Nanobody variants against 7,8-dihydroneopterin aldolase

The target was 7,8-dihydroneopterin aldolase from Wohlfahrtiimonas: MDTVIIRNLKAEAIIGIYDFERVAKQPVIISLEMAWDNKKPASTEDIADALDYEKVSKSVKALIESSSFQLVETLAETIAEHVLTTYGTQSLYLELKKPNAIDFTDYVGLSMTRTRADYA

The starting nanobody, numbered sequentially like the target, was: QVQLVESGGGLVQPGGSLRLSCAASGFTVDEHVMTWVRQAPGKGPEWIAVIVGEIILIRTDSTKGRFTISRDNAKNTLYLQMTSLKPEDTALYYCAKSRNIFDPDSIDYRGPGTQVTVSS

Structure prediction before any mutation:
């Protein structure tokens, strides 16, 4: 299945359980691979047939920056549900990174695969 | 002066429908996190749904598929369309302006609410 990729979308959010995390935004980096039939827009040259990755990126960034969840699992689940229920993709892979959480790592985070049926 | 005024509540039979309105003044609803919350007697507040920009998030599983949040930017008004109402939907429903999604500590303003009573 073809995908549309958003790699390393950068945002800042309140995320985490520690007192210092509750009062200051930190970087959150999101990657999405969203299932989409790319043959159709390639044949029609109609932007209405393509997955609008600019619109997805802007809304996901706004979601993250309006959030204050304690757990990265909750934030990731919220992003996945939003994308799957809003943009017509049936399946996605999501990676969430906290690059500043642990000084001796490049990042910590999680990944998930979700389908639209997971939120029906 | 910021103000939120809900209307559209009332007594309705099980299976019925209501549309709640939240008229806002002193700020523009499409630029903020807007939320519907309900509170039944003896229970804590329950977050129904939130709208921010083009993002719509529904928190309460028992209302998924039955309640729809929307916004009319020209009228500066938030809506909650309620269908297939059940007695357990009986509550005071209010809208709120907040800084963060699903964060009770981030509510800046709320309305006085409109009562919904679902009873035979």
């Amino acid at each position: 299945m073809d995908t549309v990729i958003i790699r390393n979308l950068k945002a800042e959010a309140i995320i985490g359980i520690y007192d210092f995390e509750r009062v200051a935004k930190q970087p959150v980096i999101i990657s999405l691979e969203m299932a989409w039939d790319n043959k159709k827009p390639a044949s029609t040259e109609d932007i209405a047939d393509a997955l609008d990755y600019e619109k997805v990126s802007k809304s996901v960034k706004a979601l993250i920056e309006s959030s204050s969840f304690q757990l990265v699992e909750t934030l990731a689940e919220t992003i996945a549900e939003h994308v799957l229920t809003t943009y017509g993709t049936q399946s996605l892979y999501l990676e969430l990174k906290k690059p500043n959480a642990i000084d001796f790592t490049d990042y910590v985070g999680l990944s998930m695969t979700r389908t639209r049926a997971d939120y029906a | 002066q910021v103000q939120l005024v809900e209307s559209g509540g009332g007594l309705v039979q099980p299976g019925g429908s209501l549309r709640l309105s939240c008229a806002a003044s002193g700020f523009t609803v499409d630029e903020h996190v807007m939320t519907w919350v309900r509170q039944a007697p003896g229970k804590g507040p329950e977050w129904i749904a939130v709208i921010v920009g083009e993002i719509i998030l529904i928190r309460t599983d028992s209302t998924k598929g039955r309640f729809t949040i929307s916004r009319d930017n020209a009228k500066n008004t938030l809506y909650l369309q309620m269908t297939s109402l059940k007695p357990e939907d009986t509550a005071l429903y209010y809208c709120a302006k907040s800084r963060n999604i699903f964060d009770p500590d981030s509510i800046d303003y709320r309305g006085p609410g409109t009562q919904v009573t679902v009873s035979s």

Every structure and outcome described here was predicted, and none rests on a measurement.

The first candidate carried I55V in CDR2, where the isoleucine lay against target residues S59, A62, L63 and H82. The mutation was predicted to boost binding, and this became the best design so far. The valine gave up A62 but kept S59, L63 and H82. It is branched like isoleucine and one carbon smaller, so it probably fitted this helical surface more comfortably.

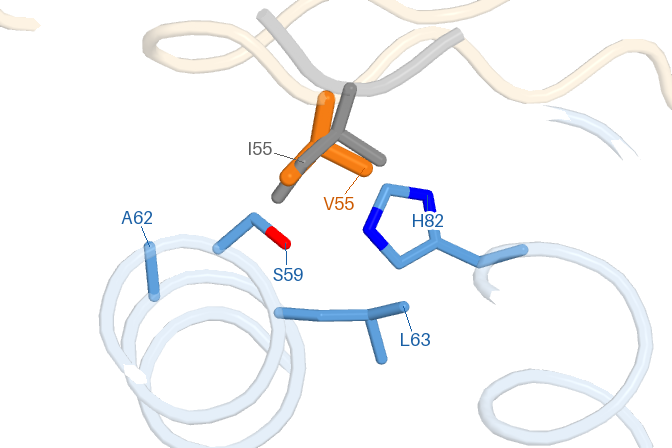
I55V is shown with the old side chain in gray, the new one in orange, and target residues S59, A62, L63 and H82 in blue. In every panel, a dashed line is a polar contact in that particular model; the discussion ignores those that don't recur across predictions.

With V55 in place, L57I changed a nearby CDR2 leucine that rested on the target's helical residues L63 and T78. It was computed to be unfavorable and was not kept. The isoleucine held on to L63 but lost T78. Since the two side chains are isomers, the likely cause was shape, with the branch moved closer to the backbone.

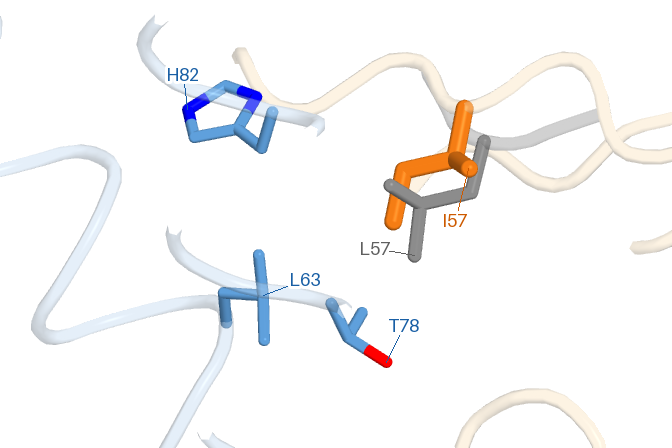
L57I is shown beside target residues L63, T78 and H82.

In CDR3, F102G removed an aromatic ring that only grazed the target's F69. This candidate was predicted to diminish binding. The glycine made marginal contact with target S68 and F69, and its neighbors suffered: binder I101 lost its packing against F69, and binder D103 its hydrogen bond to S68. A flexible glycine may have loosened the loop that positioned them.

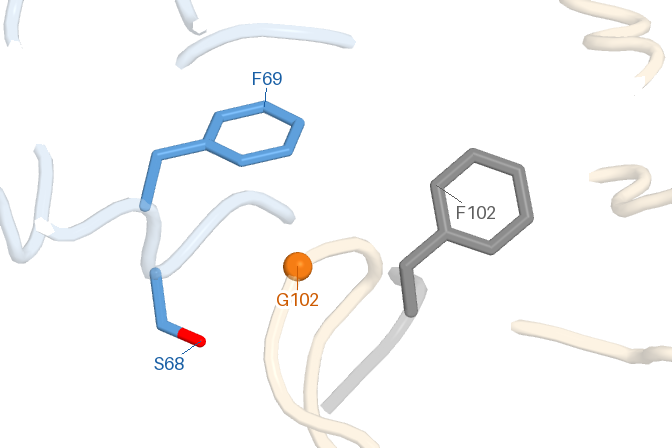
F102G appears with target residues S68 and F69.

R99Y put a tyrosine in place of a CDR3 arginine that lightly brushed target S66. The change was computed to be strongly unfavorable, and the nanobody could no longer be placed reliably on the target. So faint a contact did not explain the loss, although the arginine's charge or flexibility may have mattered to the conformation of CDR3.

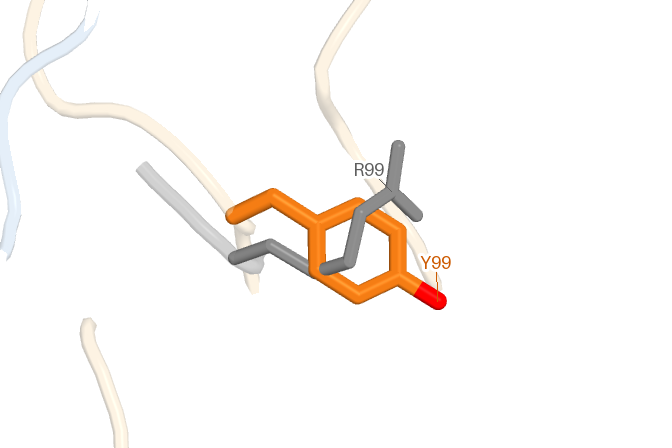
R99Y is laid onto the earlier design's pose, with no target residue near enough to draw.

The next candidate, L57T, exchanged the leucine lying against target L63 and T78 for threonine. It was predicted to diminish binding sharply. No dependable bound arrangement emerged, so there were no new contacts to read. Threonine is shorter and more polar than leucine, and probably could not cover the same patch.

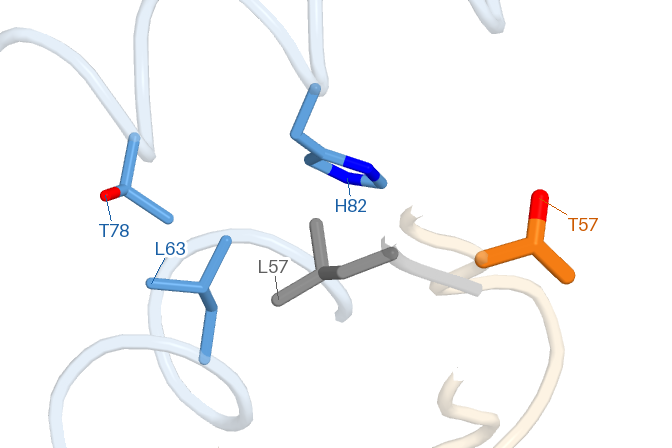
L57T is drawn with L63, T78 and H82 of the target.

V52N introduced an amide at a CDR2 position where valine packed against the target's helical S66. The result was computed to be unfavorable. The asparagine did form a hydrogen bond to S66, in place of the packing. A polar group must shed water to make such a bond, and here the bond probably repaid neither that cost nor the lost nonpolar contact.

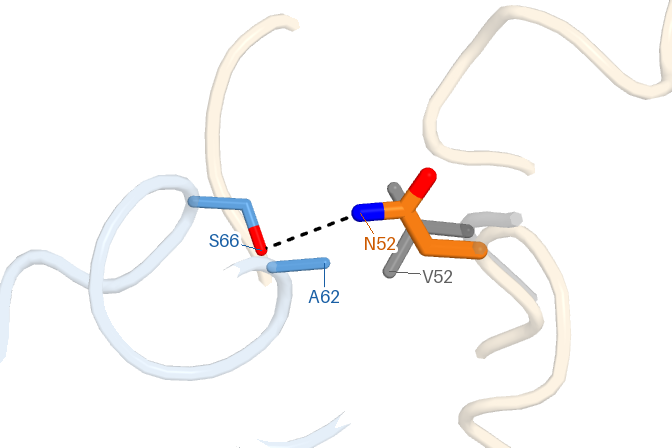
V52N is shown near target residues A62 and S66.

R99K replaced the CDR3 arginine at the fringe of target S66 with lysine. Predicted binding was essentially unchanged, and the best design so far kept its arginine. The lysine skimmed S66 just as lightly. Set beside the tyrosine result, this suggested that a long, positively charged side chain suited the position, without a specific need for arginine.

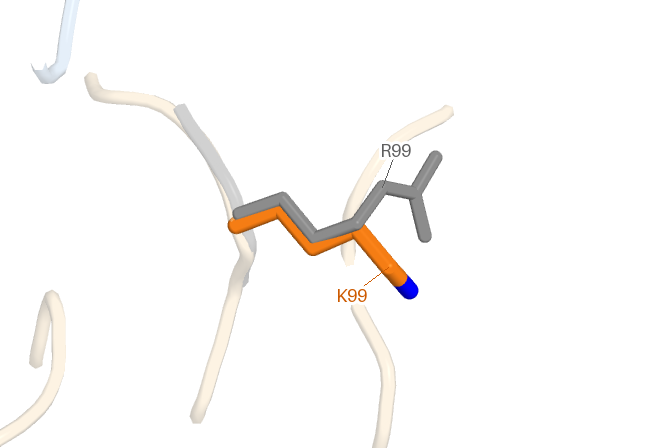
R99K is shown with no target residue within drawing distance.

L57N placed an asparagine where the binder's leucine met target L63 and T78. This was computed to be highly unfavorable, and the complex had no trustworthy geometry. Asparagine branches at the same point as leucine but ends in a polar amide, so a roughly similar outline apparently could not stand in for a hydrocarbon surface.

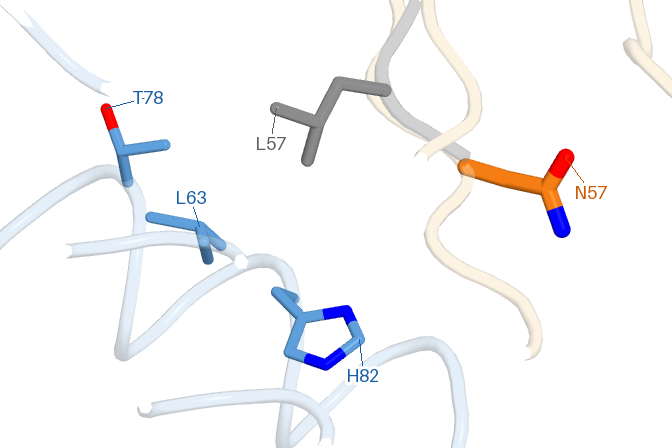
L57N appears alongside target residues L63, T78 and H82.

The CDR3 mutation D103L substituted leucine for an aspartate that was hydrogen-bonded to S68 in a target loop. It was predicted to diminish binding greatly, leaving the nanobody's placement uncertain. A leucine side chain cannot make that bond, and the loss of the negative charge may also have disturbed CDR3. This candidate did not separate the two effects.

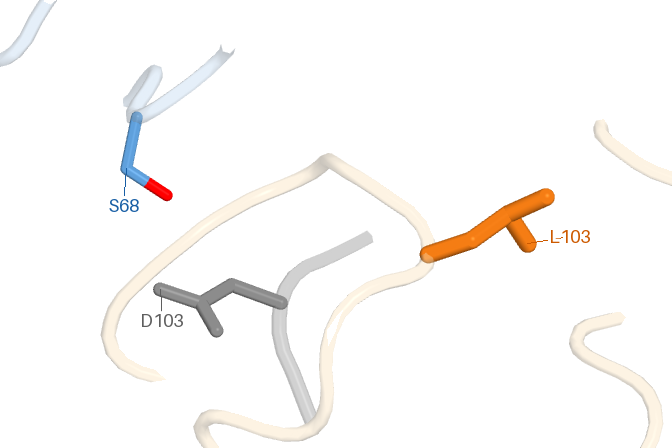
D103L is overlaid on the earlier design's pose, next to target S68.

L57E brought a negative charge to the CDR2 site that contacted target L63 and T78. The mutation was computed to be very unfavorable, and no convincing complex was obtained. Pressing a carboxylate against a largely nonpolar patch would be costly, which was the likely difficulty.

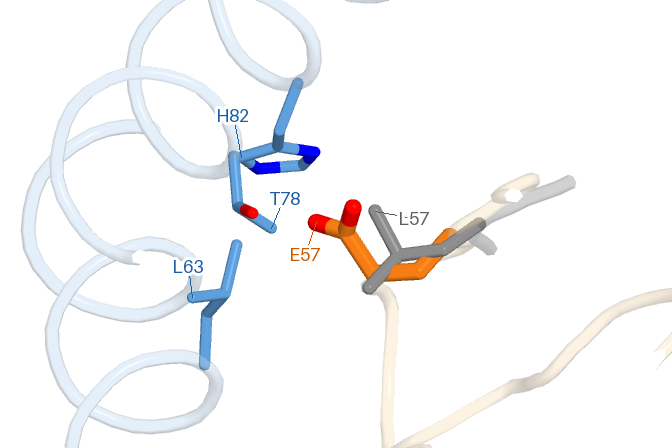
L57E is pictured with the target's L63, T78 and H82.

With L57V, the same leucine on target L63 and T78 gave way to a smaller hydrophobic residue. This was predicted to diminish binding by a wide margin. The valine retained T78 but no longer reached L63. Isoleucine and valine had each lost one side of the patch, which suggested that the site needed leucine's reach and shape as well as its nonpolar character.

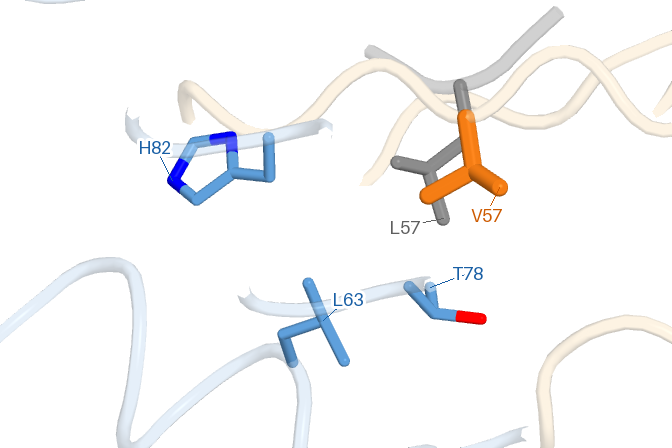
L57V is shown facing target residues L63, T78 and H82.

N100L altered a CDR3 asparagine that, in the best design so far, sat against the target's loop residues S67 and S68. It was computed to be about neutral and was not carried forward. The leucine packed against target S66 instead, and binder D103 lost its hydrogen bond to S68. The new packing may have offset those losses, and that bond appeared dispensable in at least this setting.

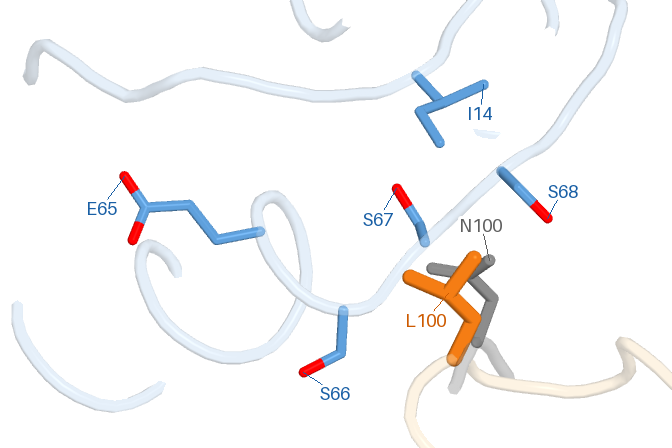
N100L is drawn among target residues I14, E65, S66, S67 and S68.

N100G took away the same asparagine side chain from beside target S67 and S68. The candidate was predicted to diminish binding severely. The glycine kept only a glancing contact with target S66, and the neighboring binder residue I101 came away from S67. A side chain at position 100 probably both supplied contact surface and helped keep the loop in shape.

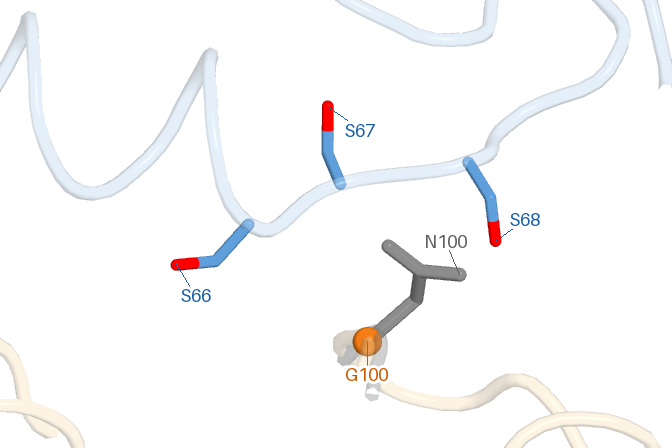
N100G appears with target residues S66, S67 and S68.

V55Y set an aromatic ring where the CDR2 valine touched target S59, L63 and H82. It was computed to be strongly unfavorable. The tyrosine lay on L63, T78 and H82, and contacts shifted across the interface. Binder V52 gained target A62, and binder E54 packed against and hydrogen-bonded to target Y87. Meanwhile binder L57 lost target T78, binder I101 lost target F69, and the salt bridge from framework K64 to target E81 broke. The ring seemed to take over L57's place on T78 and shift the nanobody, consistent with a site that preferred valine even to isoleucine.

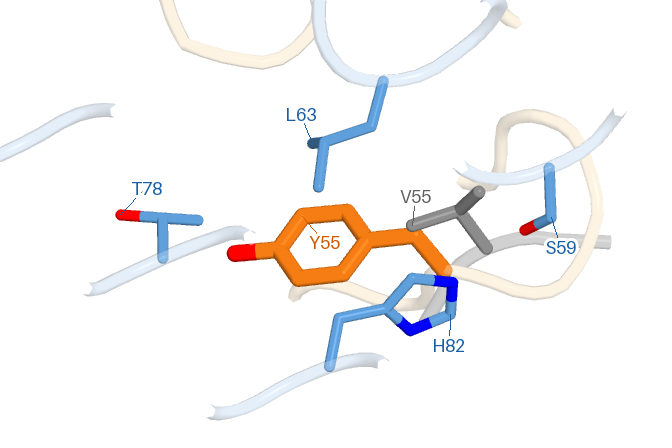
V55Y is shown against target residues S59, L63, T78 and H82.

V52A trimmed the CDR2 valine that leaned on target S66. The mutation was predicted to diminish binding markedly, and no well-defined binding mode remained. Alanine fared worse than asparagine had, so filling the space beside S66 probably mattered most, with valine's nonpolar surface a further advantage.

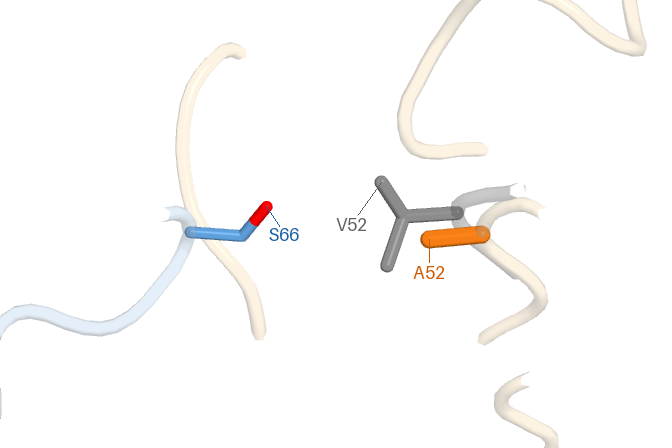
V52A is pictured beside target S66.

N100R put a long, positively charged side chain in place of the asparagine on target S67 and S68. This candidate was computed to be highly unfavorable. The arginine reached target I14 and also lay against S66 and S68, so the contacts alone did not account for the result. One possibility was that its charge became partly buried without an acidic partner.

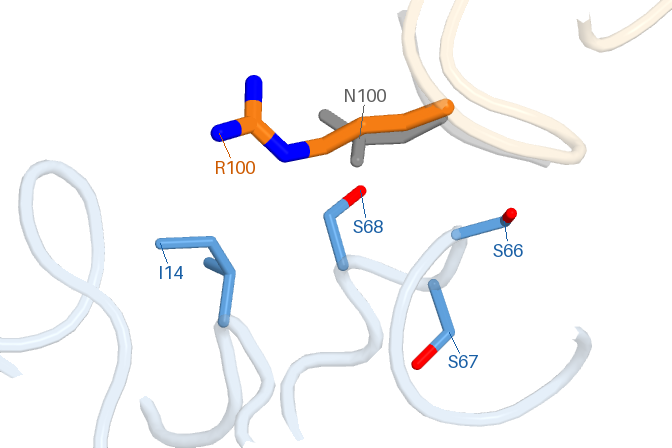
N100R is drawn with I14, S66, S67 and S68 of the target.

In CDR1, V33A shortened a valine that had only slight contact with target S66. It was predicted to diminish binding steeply, and the nanobody found no reliable position. The direct contact was too small to explain this. The valine may instead have supported the neighboring binding loops.

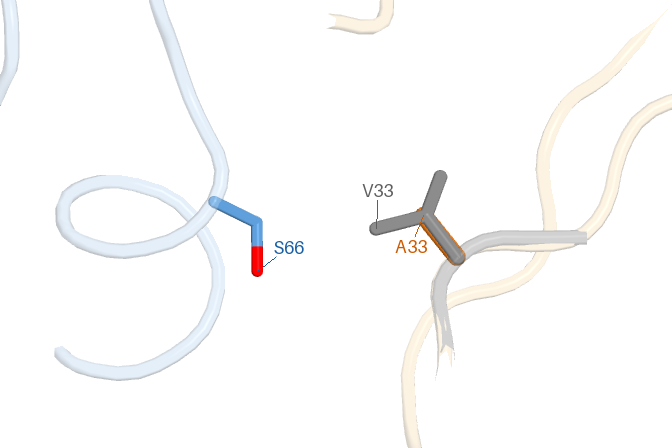
V33A is superimposed on the earlier design's pose, near target S66.

N100Y swapped the CDR3 asparagine resting on target S67 and S68 for tyrosine. The mutation was computed to be favorable, making I55V/N100Y the best design so far. The tyrosine kept S67 and S68 while adding I14 and S66. Its broad, uncharged ring probably covered this junction of helix and loops more fully than asparagine or leucine could, without the charge that arginine brought.

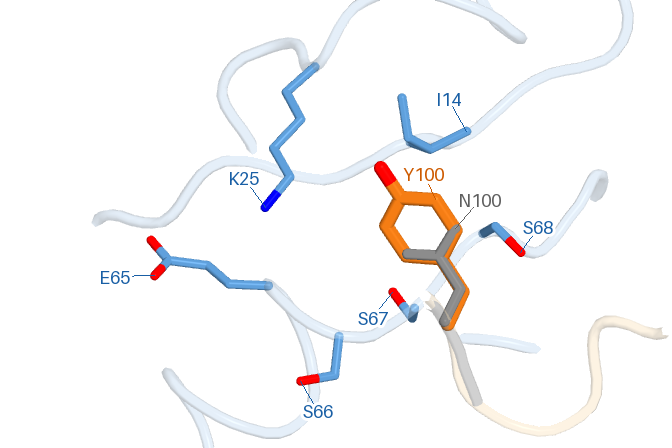
N100Y is shown among target residues I14, K25, E65, S66, S67 and S68.

On that background, P104W replaced a CDR3 proline that had no consistent contact with the target. It was predicted to boost binding and was kept. The tryptophan made no lasting contact either, so the interface offered no direct explanation. Releasing proline's backbone restraint, or packing the new ring within the nanobody, might have helped CDR3 adopt its bound shape.

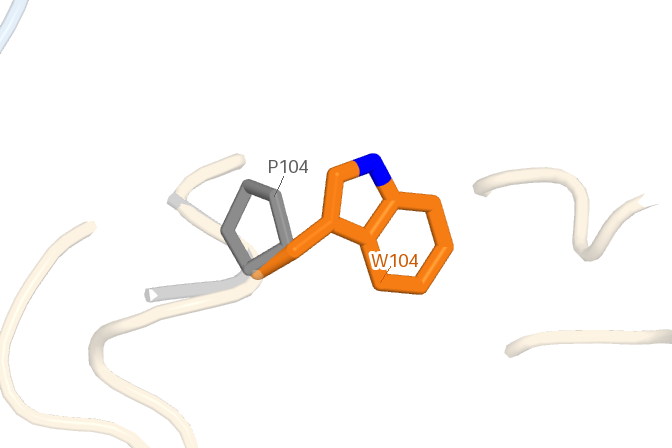
P104W is shown with no target residue close enough to include.

The best design overall was I55V/N100Y/P104W, and together these mutations were predicted to boost binding greatly over the start. Its sequence was: QVQLVESGGGLVQPGGSLRLSCAASGFTVDEHVMTWVRQAPGKGPEWIAVIVGEVILIRTDSTKGRFTISRDNAKNTLYLQMTSLKPEDTALYYCAKSRYIFDWDSIDYRGPGTQVTVSS

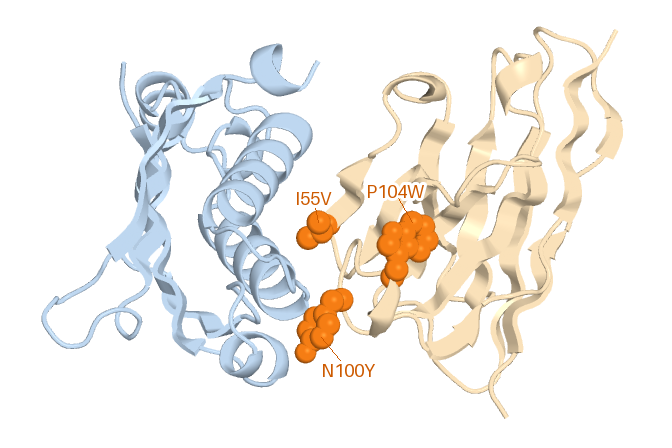
The whole final complex is shown with the target in pale blue, the binder in pale orange, and the side chains changed by I55V/N100Y/P104W as orange spheres.

The final interface was modelled with confidence, and in it CDR2 met the target's helices. There the predictions favored nonpolar side chains of closely matched size: valine at binder position 52 against target S66, valine at 55 against S59, L63 and H82, and leucine at 57, which in the final complex lay on T78 and H82. Every replacement tried for that leucine was unfavorable, with isoleucine the least damaging. Target E81 formed a salt bridge with binder R59 in the final design and with binder K64 at the start. A nearby positive charge may therefore be useful, although neither binder residue was mutated.

CDR3 covered the target's S66 to F69 stretch. The predictions favored a large, uncharged aromatic residue at binder position 100, where tyrosine also reached target I14. Binder I101, which was never varied, packed against target L63, S66, S67 and F69 and made a backbone-to-backbone hydrogen bond with S66, while aspartate at 103 supplied a hydrogen bond to S68. Binder positions with little direct contact mattered too, with valine preferred at 33, arginine or lysine at 99, phenylalanine at 102 and tryptophan at 104.

The predictions argued against polar, charged or beta-branched residues at binder position 57, a bulky ring at 55 or 99, alanine at 33 or 52, asparagine at 52, glycine at 100 or 102, arginine at 100 and leucine at 103. Overall they favored snug aliphatic packing on the target's helices and a well-supported CDR3 presenting a tyrosine to its serine-rich stretch.